A binder for this site on the Cupin domain-containing protein has to cover a chemically mixed surface. Nonpolar side chains on the target's strands, loops and helix lie among lysines, serines and histidines, so the problem is to bury the former without depriving the latter of water or hydrogen-bond partners.

The target sequence is: MEKIIFNFDIFDGVKSAMLCETEFSKEIRITMSKDSIMKEHKAPSAIIVQVLRGEIEFEMSGEILVMGELDMVTLPALKPHSLKALKDSIIRLSLSKSDSHTRVFRAINN

The starting design, a three-helix minibinder of 74 residues, is: MSEEVIEAVKLPLGNDIYVAWLANPRETLWEDARKSVEDLLEEFKEYVTEDEYQELRTALYESMVEYVKFYLNN

In silico complex, binder last:
Amino acid sequence: MEKIIFNFDIFDGVKSAMLCETEFSKEIRITMSKDSIMKEHKAPSAIIVQVLRGEIEFEMSGEILVMGELDMVTLPALKPHSLKALKDSIIRLSLSKSDSHTRVFRAINN
Amino acid sequence: MSEEVIEAVKLPLGNDIYVAWLANPRETLWEDARKSVEDLLEEFKEYVTEDEYQELRTALYESMVEYVKFYLNN
């Protein structure tokens, strides 16, 4: 059993670190300094984006959602999105593994 | 090798490249991506024929190039 610590005290632009991998997901901490921007991009699998500390603007499809501490959004794969930090922020990015290895083995056996 | 199998193997490659890009967007992405392809090939090589292995390898390297170029262009 291992505790994963997302808390972090250094904010300098946009930085990411993969903190662990579970059966379900890769778990990434993103730190964003105030006013930094994570420019528009797509994740290849479904994701959860949750604000653990701070405040961000989350943009998708031309709409902006302000997210404060503990707020969470979910996105399907390949949806373009961007983030802007309104404060120094810690973000949890949970990237779905989608059981891709299991799917391959099932397809091989058919 | 069916197209369904090939597409399913591309998913973990895409995830690996995305995570690598988030962490180190410019310095090591090609090297990290190539390593991910080789790790995936090693994982599946005992479950496929030699011809299927070569087909999978070609598809994964093509996908790797597309993923890396996509992320480096952003």

None of these binders has been made or assayed, and all structures and binding effects are predictions. Each variant is compared with the parent sequence, meaning the best design up to that point. Mutations always refer to the binder.

## Variant 1: Tyr18Leu

Tyr18, on the binder's first helix, rests against target His41, Ala43, Pro44, Leu93 and Leu95. Replacing it with leucine is predicted to impair binding. The model gives no reliable placement for this variant, but a smaller, branched side chain probably fills the space less well than a flat ring.

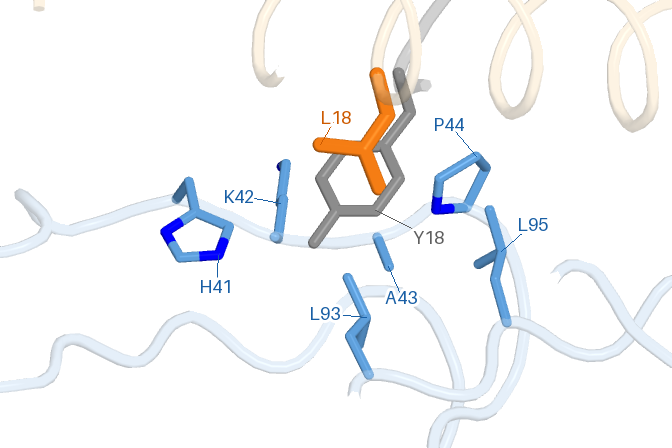
Tyr18Leu near target His41, Pro44, Leu93 and Leu95, with the old side chain gray, the new one orange and target residues blue. Throughout, dashed lines are the polar contacts of just the one model drawn; the text counts only contacts that most of the models share.

## Variant 2: Tyr18Gln

The same tyrosine, which spans a target loop and strand, now becomes glutamine. Predicted binding is severely impaired, and Tyr18 stays. No dependable pose emerges here either, though an amide would be expected to pay heavily for leaving water to enter largely nonpolar surroundings.

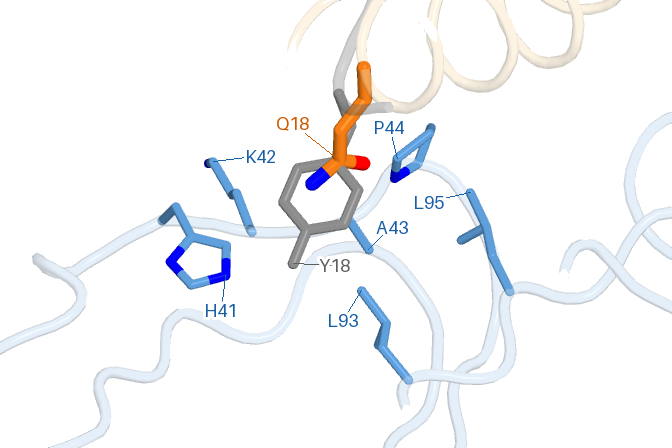
Tyr18Gln beside target His41, Ala43, Pro44, Leu93 and Leu95.

## Variant 3: Leu22Phe

Binder Leu22 hydrogen-bonds through its backbone to target Ser16. Phenylalanine at this position is predicted to impair binding greatly. The complex is too uncertain to supply new contacts. Since either residue offers the same backbone, the likelier difficulty is fitting the larger, rigid ring.

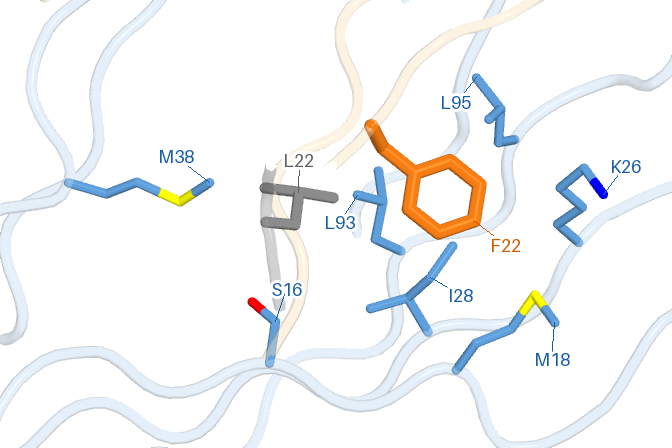
Leu22Phe, overlaid on the parent's pose, with target Ser16, Ile28, Met38 and Leu93.

## Variant 4: Phe44Ala

On the binder's second helix, Phe44 lies against target Val104. Trimming it to alanine is predicted to improve binding, and the mutation enters the parent sequence.

Ala44 touches target Phe105, and its neighbours change partners too. Binder Val9 moves from target Val104 to Phe105, binder Val5 from target Ala107 to Val104, and binder Leu11 from target Ser100 to Ser98. Removing the ring appears to let the target's helix settle differently, so a smaller residue can give a better overall fit.

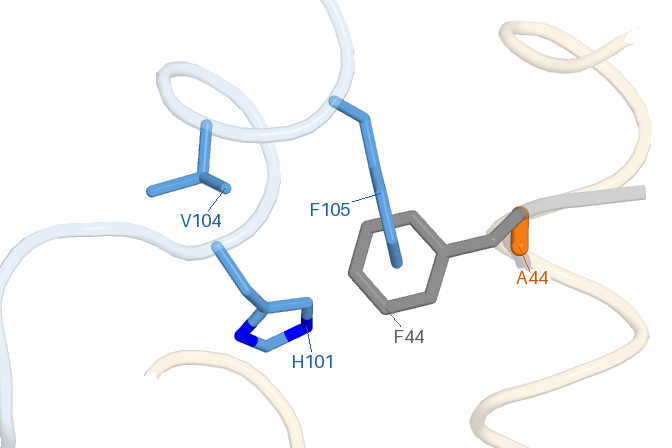
Phe44Ala with target His101, Val104 and Phe105.

## Variant 5: Met1Leu

The binder's first residue only grazes target Ile108. Changing it to leucine impairs predicted binding, so methionine remains. Leu1 does pack against Ile108, but binder Tyr47 trades a backbone hydrogen bond to target Asn109 for simple contact, and binder Leu56 leaves target Phe105. These losses may outweigh the local gain.

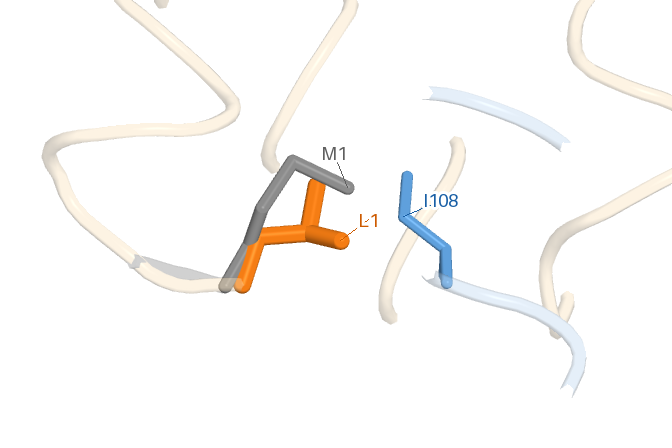
Met1Leu next to target Ile108.

## Variant 6: Val9Ser + Tyr47Ser + Phe70Ile

Binder Val9 contacts target Phe105, and binder Phe70 contacts target Lys42. Binder Tyr47 covers target Thr102, Phe105 and Arg106, with a backbone hydrogen bond to Asn109. Together, the three mutations are predicted to impair binding sharply. No trustworthy pose results. Stripping nonpolar surface from all three helices is a plausible cause, although the effects cannot be separated.

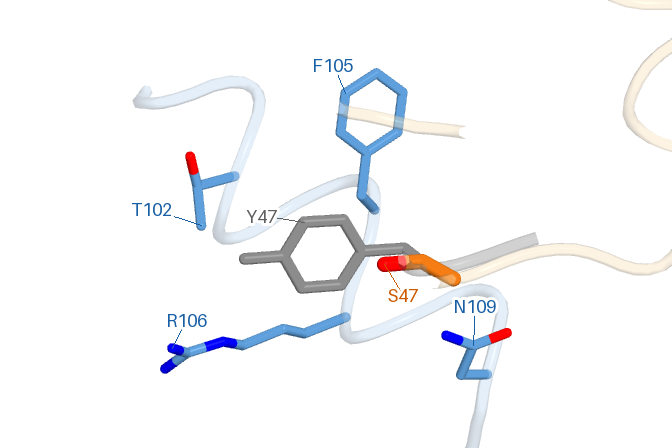
Tyr47Ser, overlaid on the parent's pose, with target Thr102, Phe105, Arg106 and Asn109.

## Variant 7: Gly14Ala + Tyr67Trp + Phe70Tyr

These binder positions face one target loop: Gly14 scarcely reaches its Pro44, Tyr67 leans on that proline, and Phe70 lies along its Lys42. The combination is predicted to improve binding greatly, and all three mutations are carried forward.

Ala14 now packs against target Pro44, while Trp67 spans target Lys42, Pro44 and Leu78. Tyr70 keeps the contact with Lys42 and adds a hydrogen bond to its backbone. Elsewhere, binder Tyr18 loses its contacts with target His41, and binder Asn15 its hydrogen bond to the backbone of target Ser96. Wrapping the loop more fully probably more than compensates, but no single mutation can be credited.

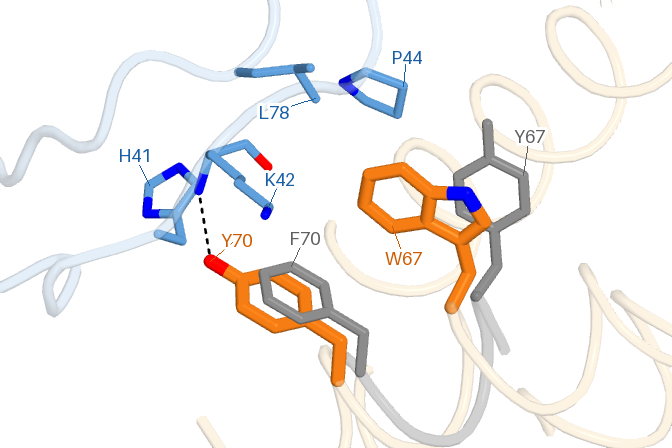
Tyr67Trp + Phe70Tyr with target His41, Lys42, Pro44 and Leu78.

## Variant 8: Val9Glu + Leu22Val + Glu43Val

In the parent sequence, Val9 and Glu43 both touch target Phe105, and the Leu22 backbone bonds to target Ser16. Modelled binding is badly impaired by this set, and the binder cannot be placed with confidence. A charge at position 9 may be costly to bury, and valine favors helices less than leucine does, but neither explanation is isolated.

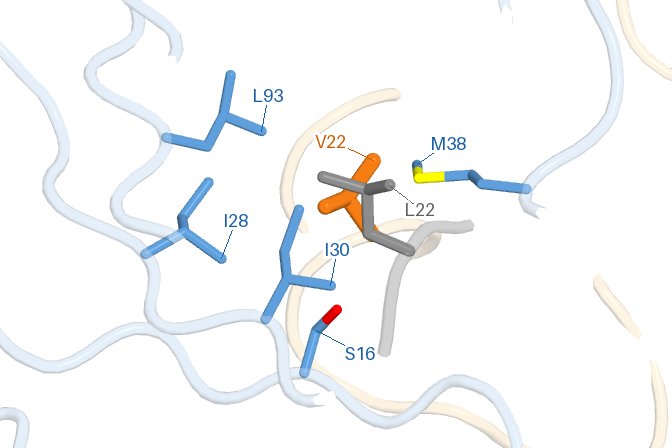
Leu22Val among target Ser16, Ile28, Ile30, Met38 and Leu93.

## Variant 9: Tyr18Phe + Leu40Arg + Glu43Met

Binder Tyr18 sits against target Ala43, Pro44, Leu93 and Leu95, while binder Leu40 and Glu43 touch target His101 and Phe105, respectively. Predicted binding is essentially unchanged, and the parent sequence stands.

Phe18 keeps the tyrosine's partners and adds target His41, whereas Arg40 and Met43 make no lasting contact. This suggests that the ring matters more than the hydroxyl at position 18, although gains and losses could be cancelling.

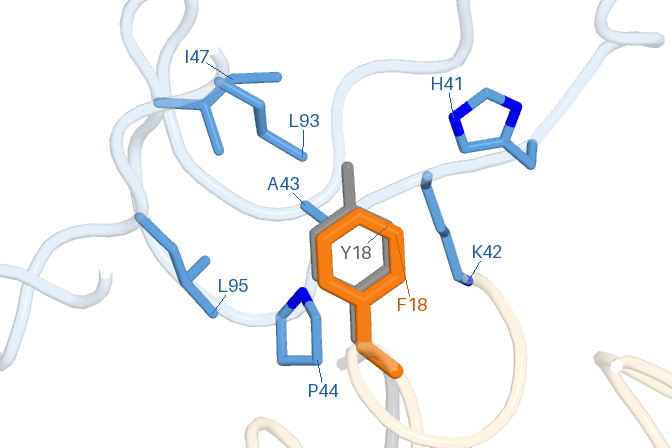
Tyr18Phe with target His41, Ala43, Pro44, Leu93 and Leu95.

## Variant 10: Pro12Leu + Asn15Leu + Tyr71Ile

Binder Pro12 touches target His101. Binder Asn15 hydrogen-bonds to target Ser45 and contacts Leu95, and binder Tyr71 bonds to the backbone of target Lys42. The prediction for these mutations is a large impairment of binding.

Leu12 reaches target Ser100 and His101, Leu15 shifts to target Lys26, Pro44 and Lys97, and Ile71 finds no stable partner. Binder Tyr18 also loses target Leu93. The missing hydrogen bonds are a likely cause, since hydrocarbon side chains cannot replace them.

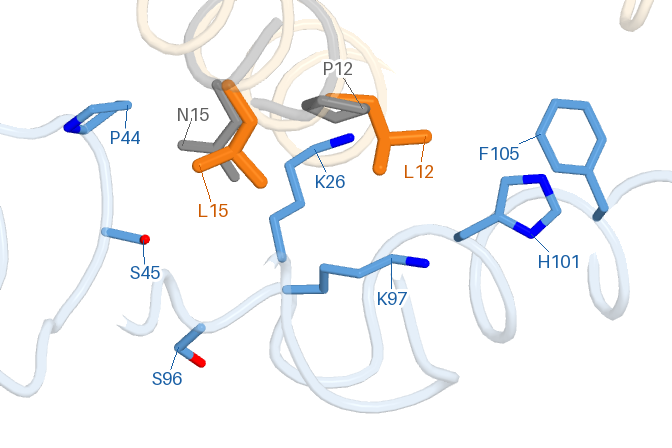
Pro12Leu + Asn15Leu with target Lys26, Pro44, Ser45, Lys97 and His101.

## Variant 11: Pro12Leu + Trp21Phe + Ala23Met

Binder Pro12 and Trp21 rest on target His101 and His41, respectively, and the backbone of binder Ala23 bonds to target Ser16. This variant is predicted to bind about as well as the parent sequence and is not adopted.

Leu12 adds target Val104, and Met23 lies across target Ser16, Ala17 and Met18. However, Phe21 loses steady contact and binder Val19 leaves Met18, so the changes may balance. The tolerance of Pro12Leu here hints that the other two mutations caused the previous variant's decline.

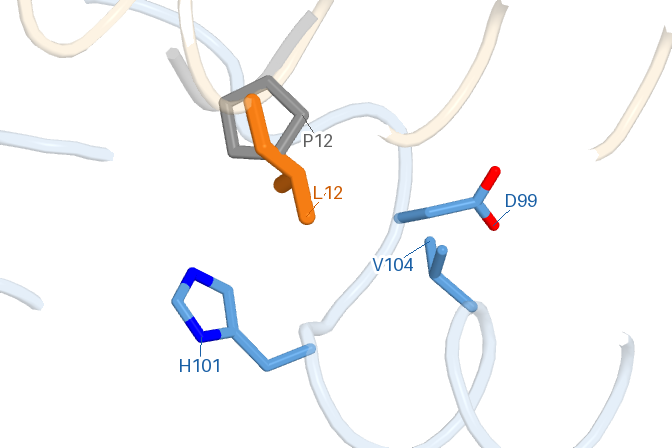
Pro12Leu near target Asp99, His101 and Val104.

## Variant 12: Pro12His + Tyr18Leu + Trp67Met

Binder Pro12 meets target His101, while the rings of binder Tyr18 and Trp67 both touch target Pro44 and residues around it. Replacing all three is predicted to impair binding severely.

His12 hydrogen-bonds to target His101 and the Asp99 backbone, but Leu18 falls short of target Leu93 and Met67 has no consistent contact. The new polar bonds apparently cannot make up for lost aromatic packing, in keeping with the result for Tyr18Leu alone.

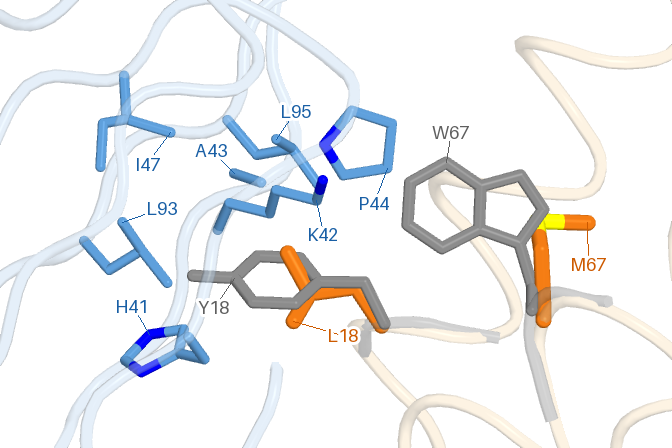
Tyr18Leu + Trp67Met with target Lys42, Ala43, Pro44, Leu93 and Leu95.

## Variant 13: Leu11Phe

Binder Leu11 is another partner of target Pro44. With phenylalanine in its place, computed binding is impaired. The ring lies instead against target Ser45, Lys97 and Ser98. Exchanging the proline for these more polar neighbours seems a poor trade, even though binder Asn15 regains its bond to the backbone of target Ser96.

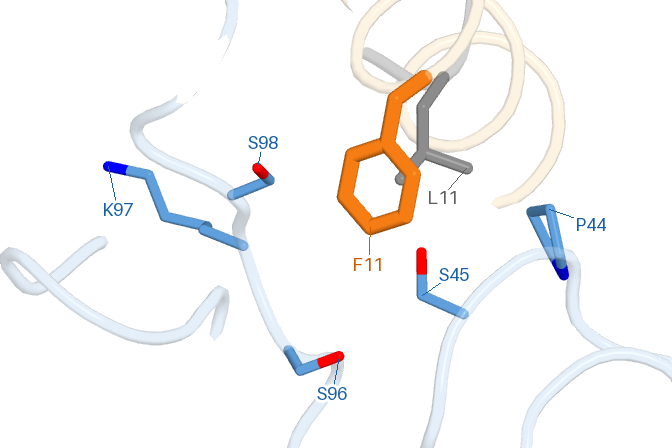
Leu11Phe with target Pro44, Ser45, Lys97 and Ser98.

## Variant 14: Leu22Gln

Here binder Leu22, with its backbone bond to target Ser16, gives way to a polar residue of similar size. The mutation is predicted to impair binding. Gln22 keeps that bond, so the contacts do not explain the result. Read alongside the phenylalanine and valine variants, it suggests that both the shape and the nonpolar character of leucine matter.

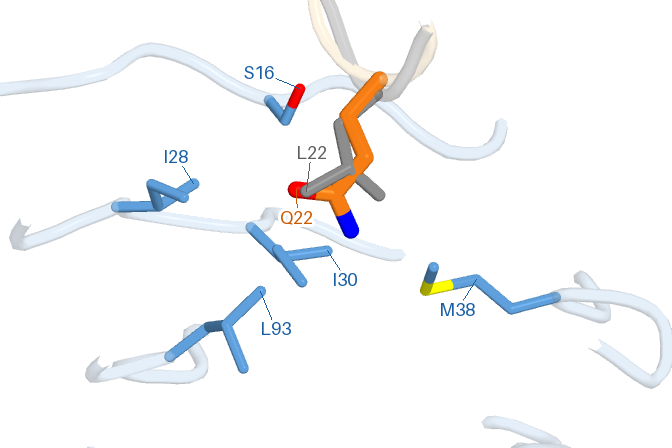
Leu22Gln among target Ser16, Ile28, Ile30, Met38 and Leu93.

## Variant 15: Val9Ile

Binder Val9 packs against target Phe105, and isoleucine lengthens it by one carbon. The change is predicted to be roughly neutral for binding, so valine stays. Ile9 touches target Val104 as well as Phe105, which shows that an added contact need not bring a predicted benefit.

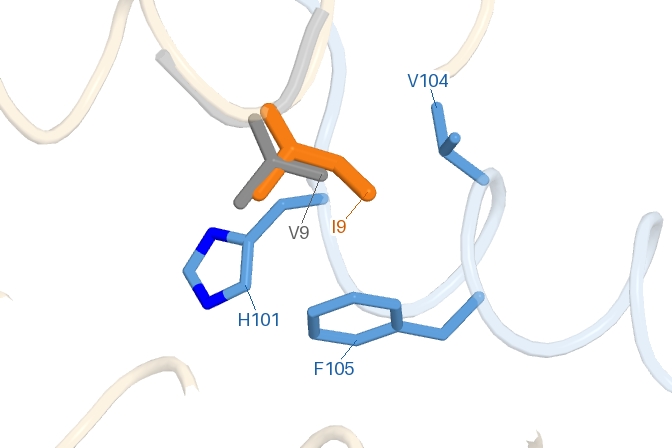
Val9Ile beside target His101, Val104 and Phe105.

## Variant 16: Ala14Trp

The methyl group of binder Ala14 sits on target Pro44. Enlarging it to tryptophan impairs binding in the model. Trp14 gains no partner beyond that proline, and binder Leu11 loses its own contact with it. Given that alanine was accepted in place of glycine, the position seems to have room for a small group, while an indole may crowd its neighbour.

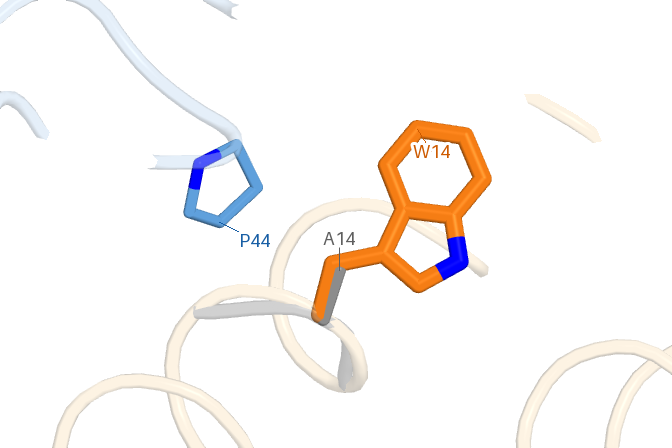
Ala14Trp next to target Pro44.

## Variant 17: Val19Leu

Binder Val19 contacts Met18 on a target strand. Leucine leaves predicted binding about where it was and is not kept. Leu19 touches target Ile28 and Leu95 instead, apparently exchanging one nonpolar patch for another of similar value.

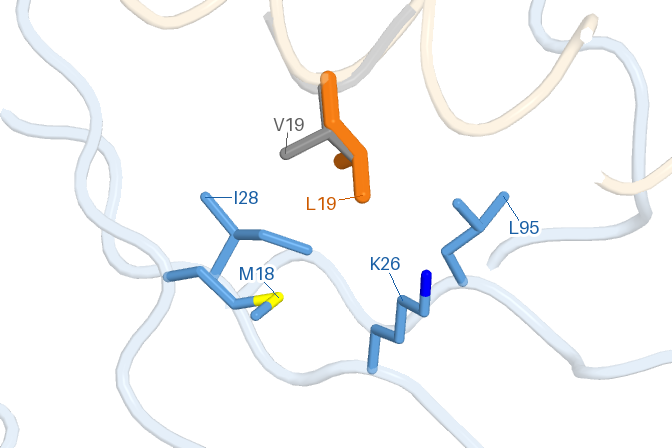
Val19Leu with target Met18, Lys26, Ile28 and Leu95.

## Variant 18: Ala23Val

Binder Ala23 meets target Ser16 through a backbone hydrogen bond. Valine is predicted to improve binding and joins the parent sequence. Val23 packs against target Ser16 and Ala17, while the backbone bonds from binder positions 22 and 23 to Ser16 disappear. Better side-chain coverage of the strand probably outweighs their loss.

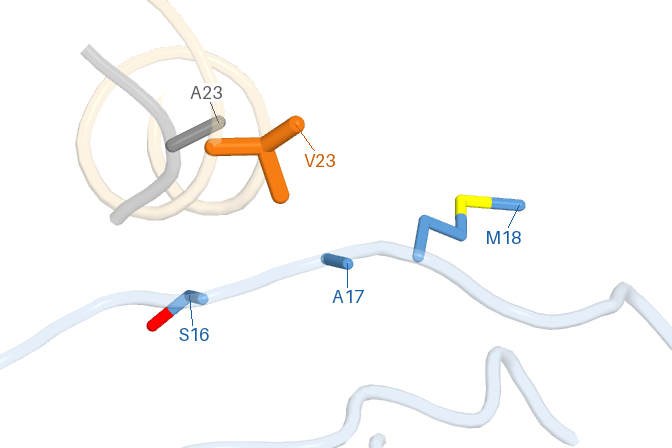
Ala23Val with target Ser16, Ala17 and Met18.

## What the target asks of a binder

The best design overall carries Gly14Ala + Ala23Val + Phe44Ala + Tyr67Trp + Phe70Tyr. It is predicted to bind far better than the starting design, and its interface is modelled with confidence.

Its sequence is: MSEEVIEAVKLPLANDIYVAWLVNPRETLWEDARKSVEDLLEEAKEYVTEDEYQELRTALYESMVEWVKYYLNN

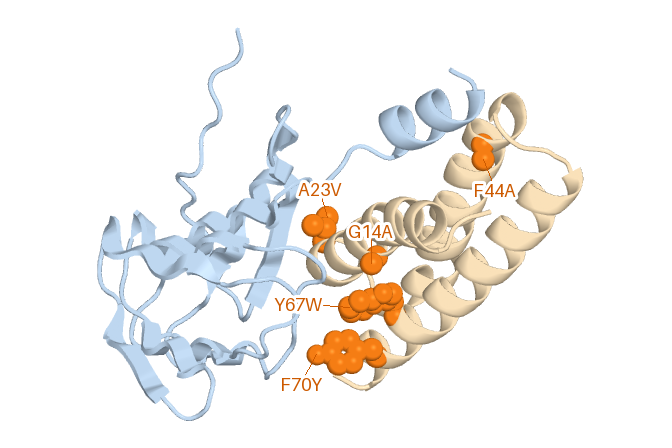
The final complex, with the target pale blue, the binder pale orange and side chains that differ from the start as orange spheres.

The predictions favor a binder that surrounds the target loop containing Lys42 and Pro44. That means an aromatic ring at binder position 18, which also reaches target Leu93 and Leu95, with leucine at 11 and a small residue at 14. Binder Trp67 and Tyr70, introduced together with Ala14, extend this cover. Polar groups are favored where they have partners: binder Tyr70 and Tyr71 bond to the backbone of target Lys42, and binder Asn15 to target Ser45. Binder Asp16 forms a salt bridge with target Lys26, although no variant tests it.

Against the target's helix, and Phe105 in particular, the predictions favor alanine over phenylalanine at binder position 44 and accept valine or isoleucine at 9, with binder Tyr47 packing alongside. Near the target strand containing Ser16, they favor leucine at binder position 22 and valine at 23.

The changes to avoid, on these predictions, are removing the ring at position 18, placing large aromatics at 11, 14 or 22, and putting glutamine at 18 or 22. Combined mutations give less direct warnings against a polar residue at 9 and against aliphatic replacements for the hydrogen-bonding side chains at 15 and 71.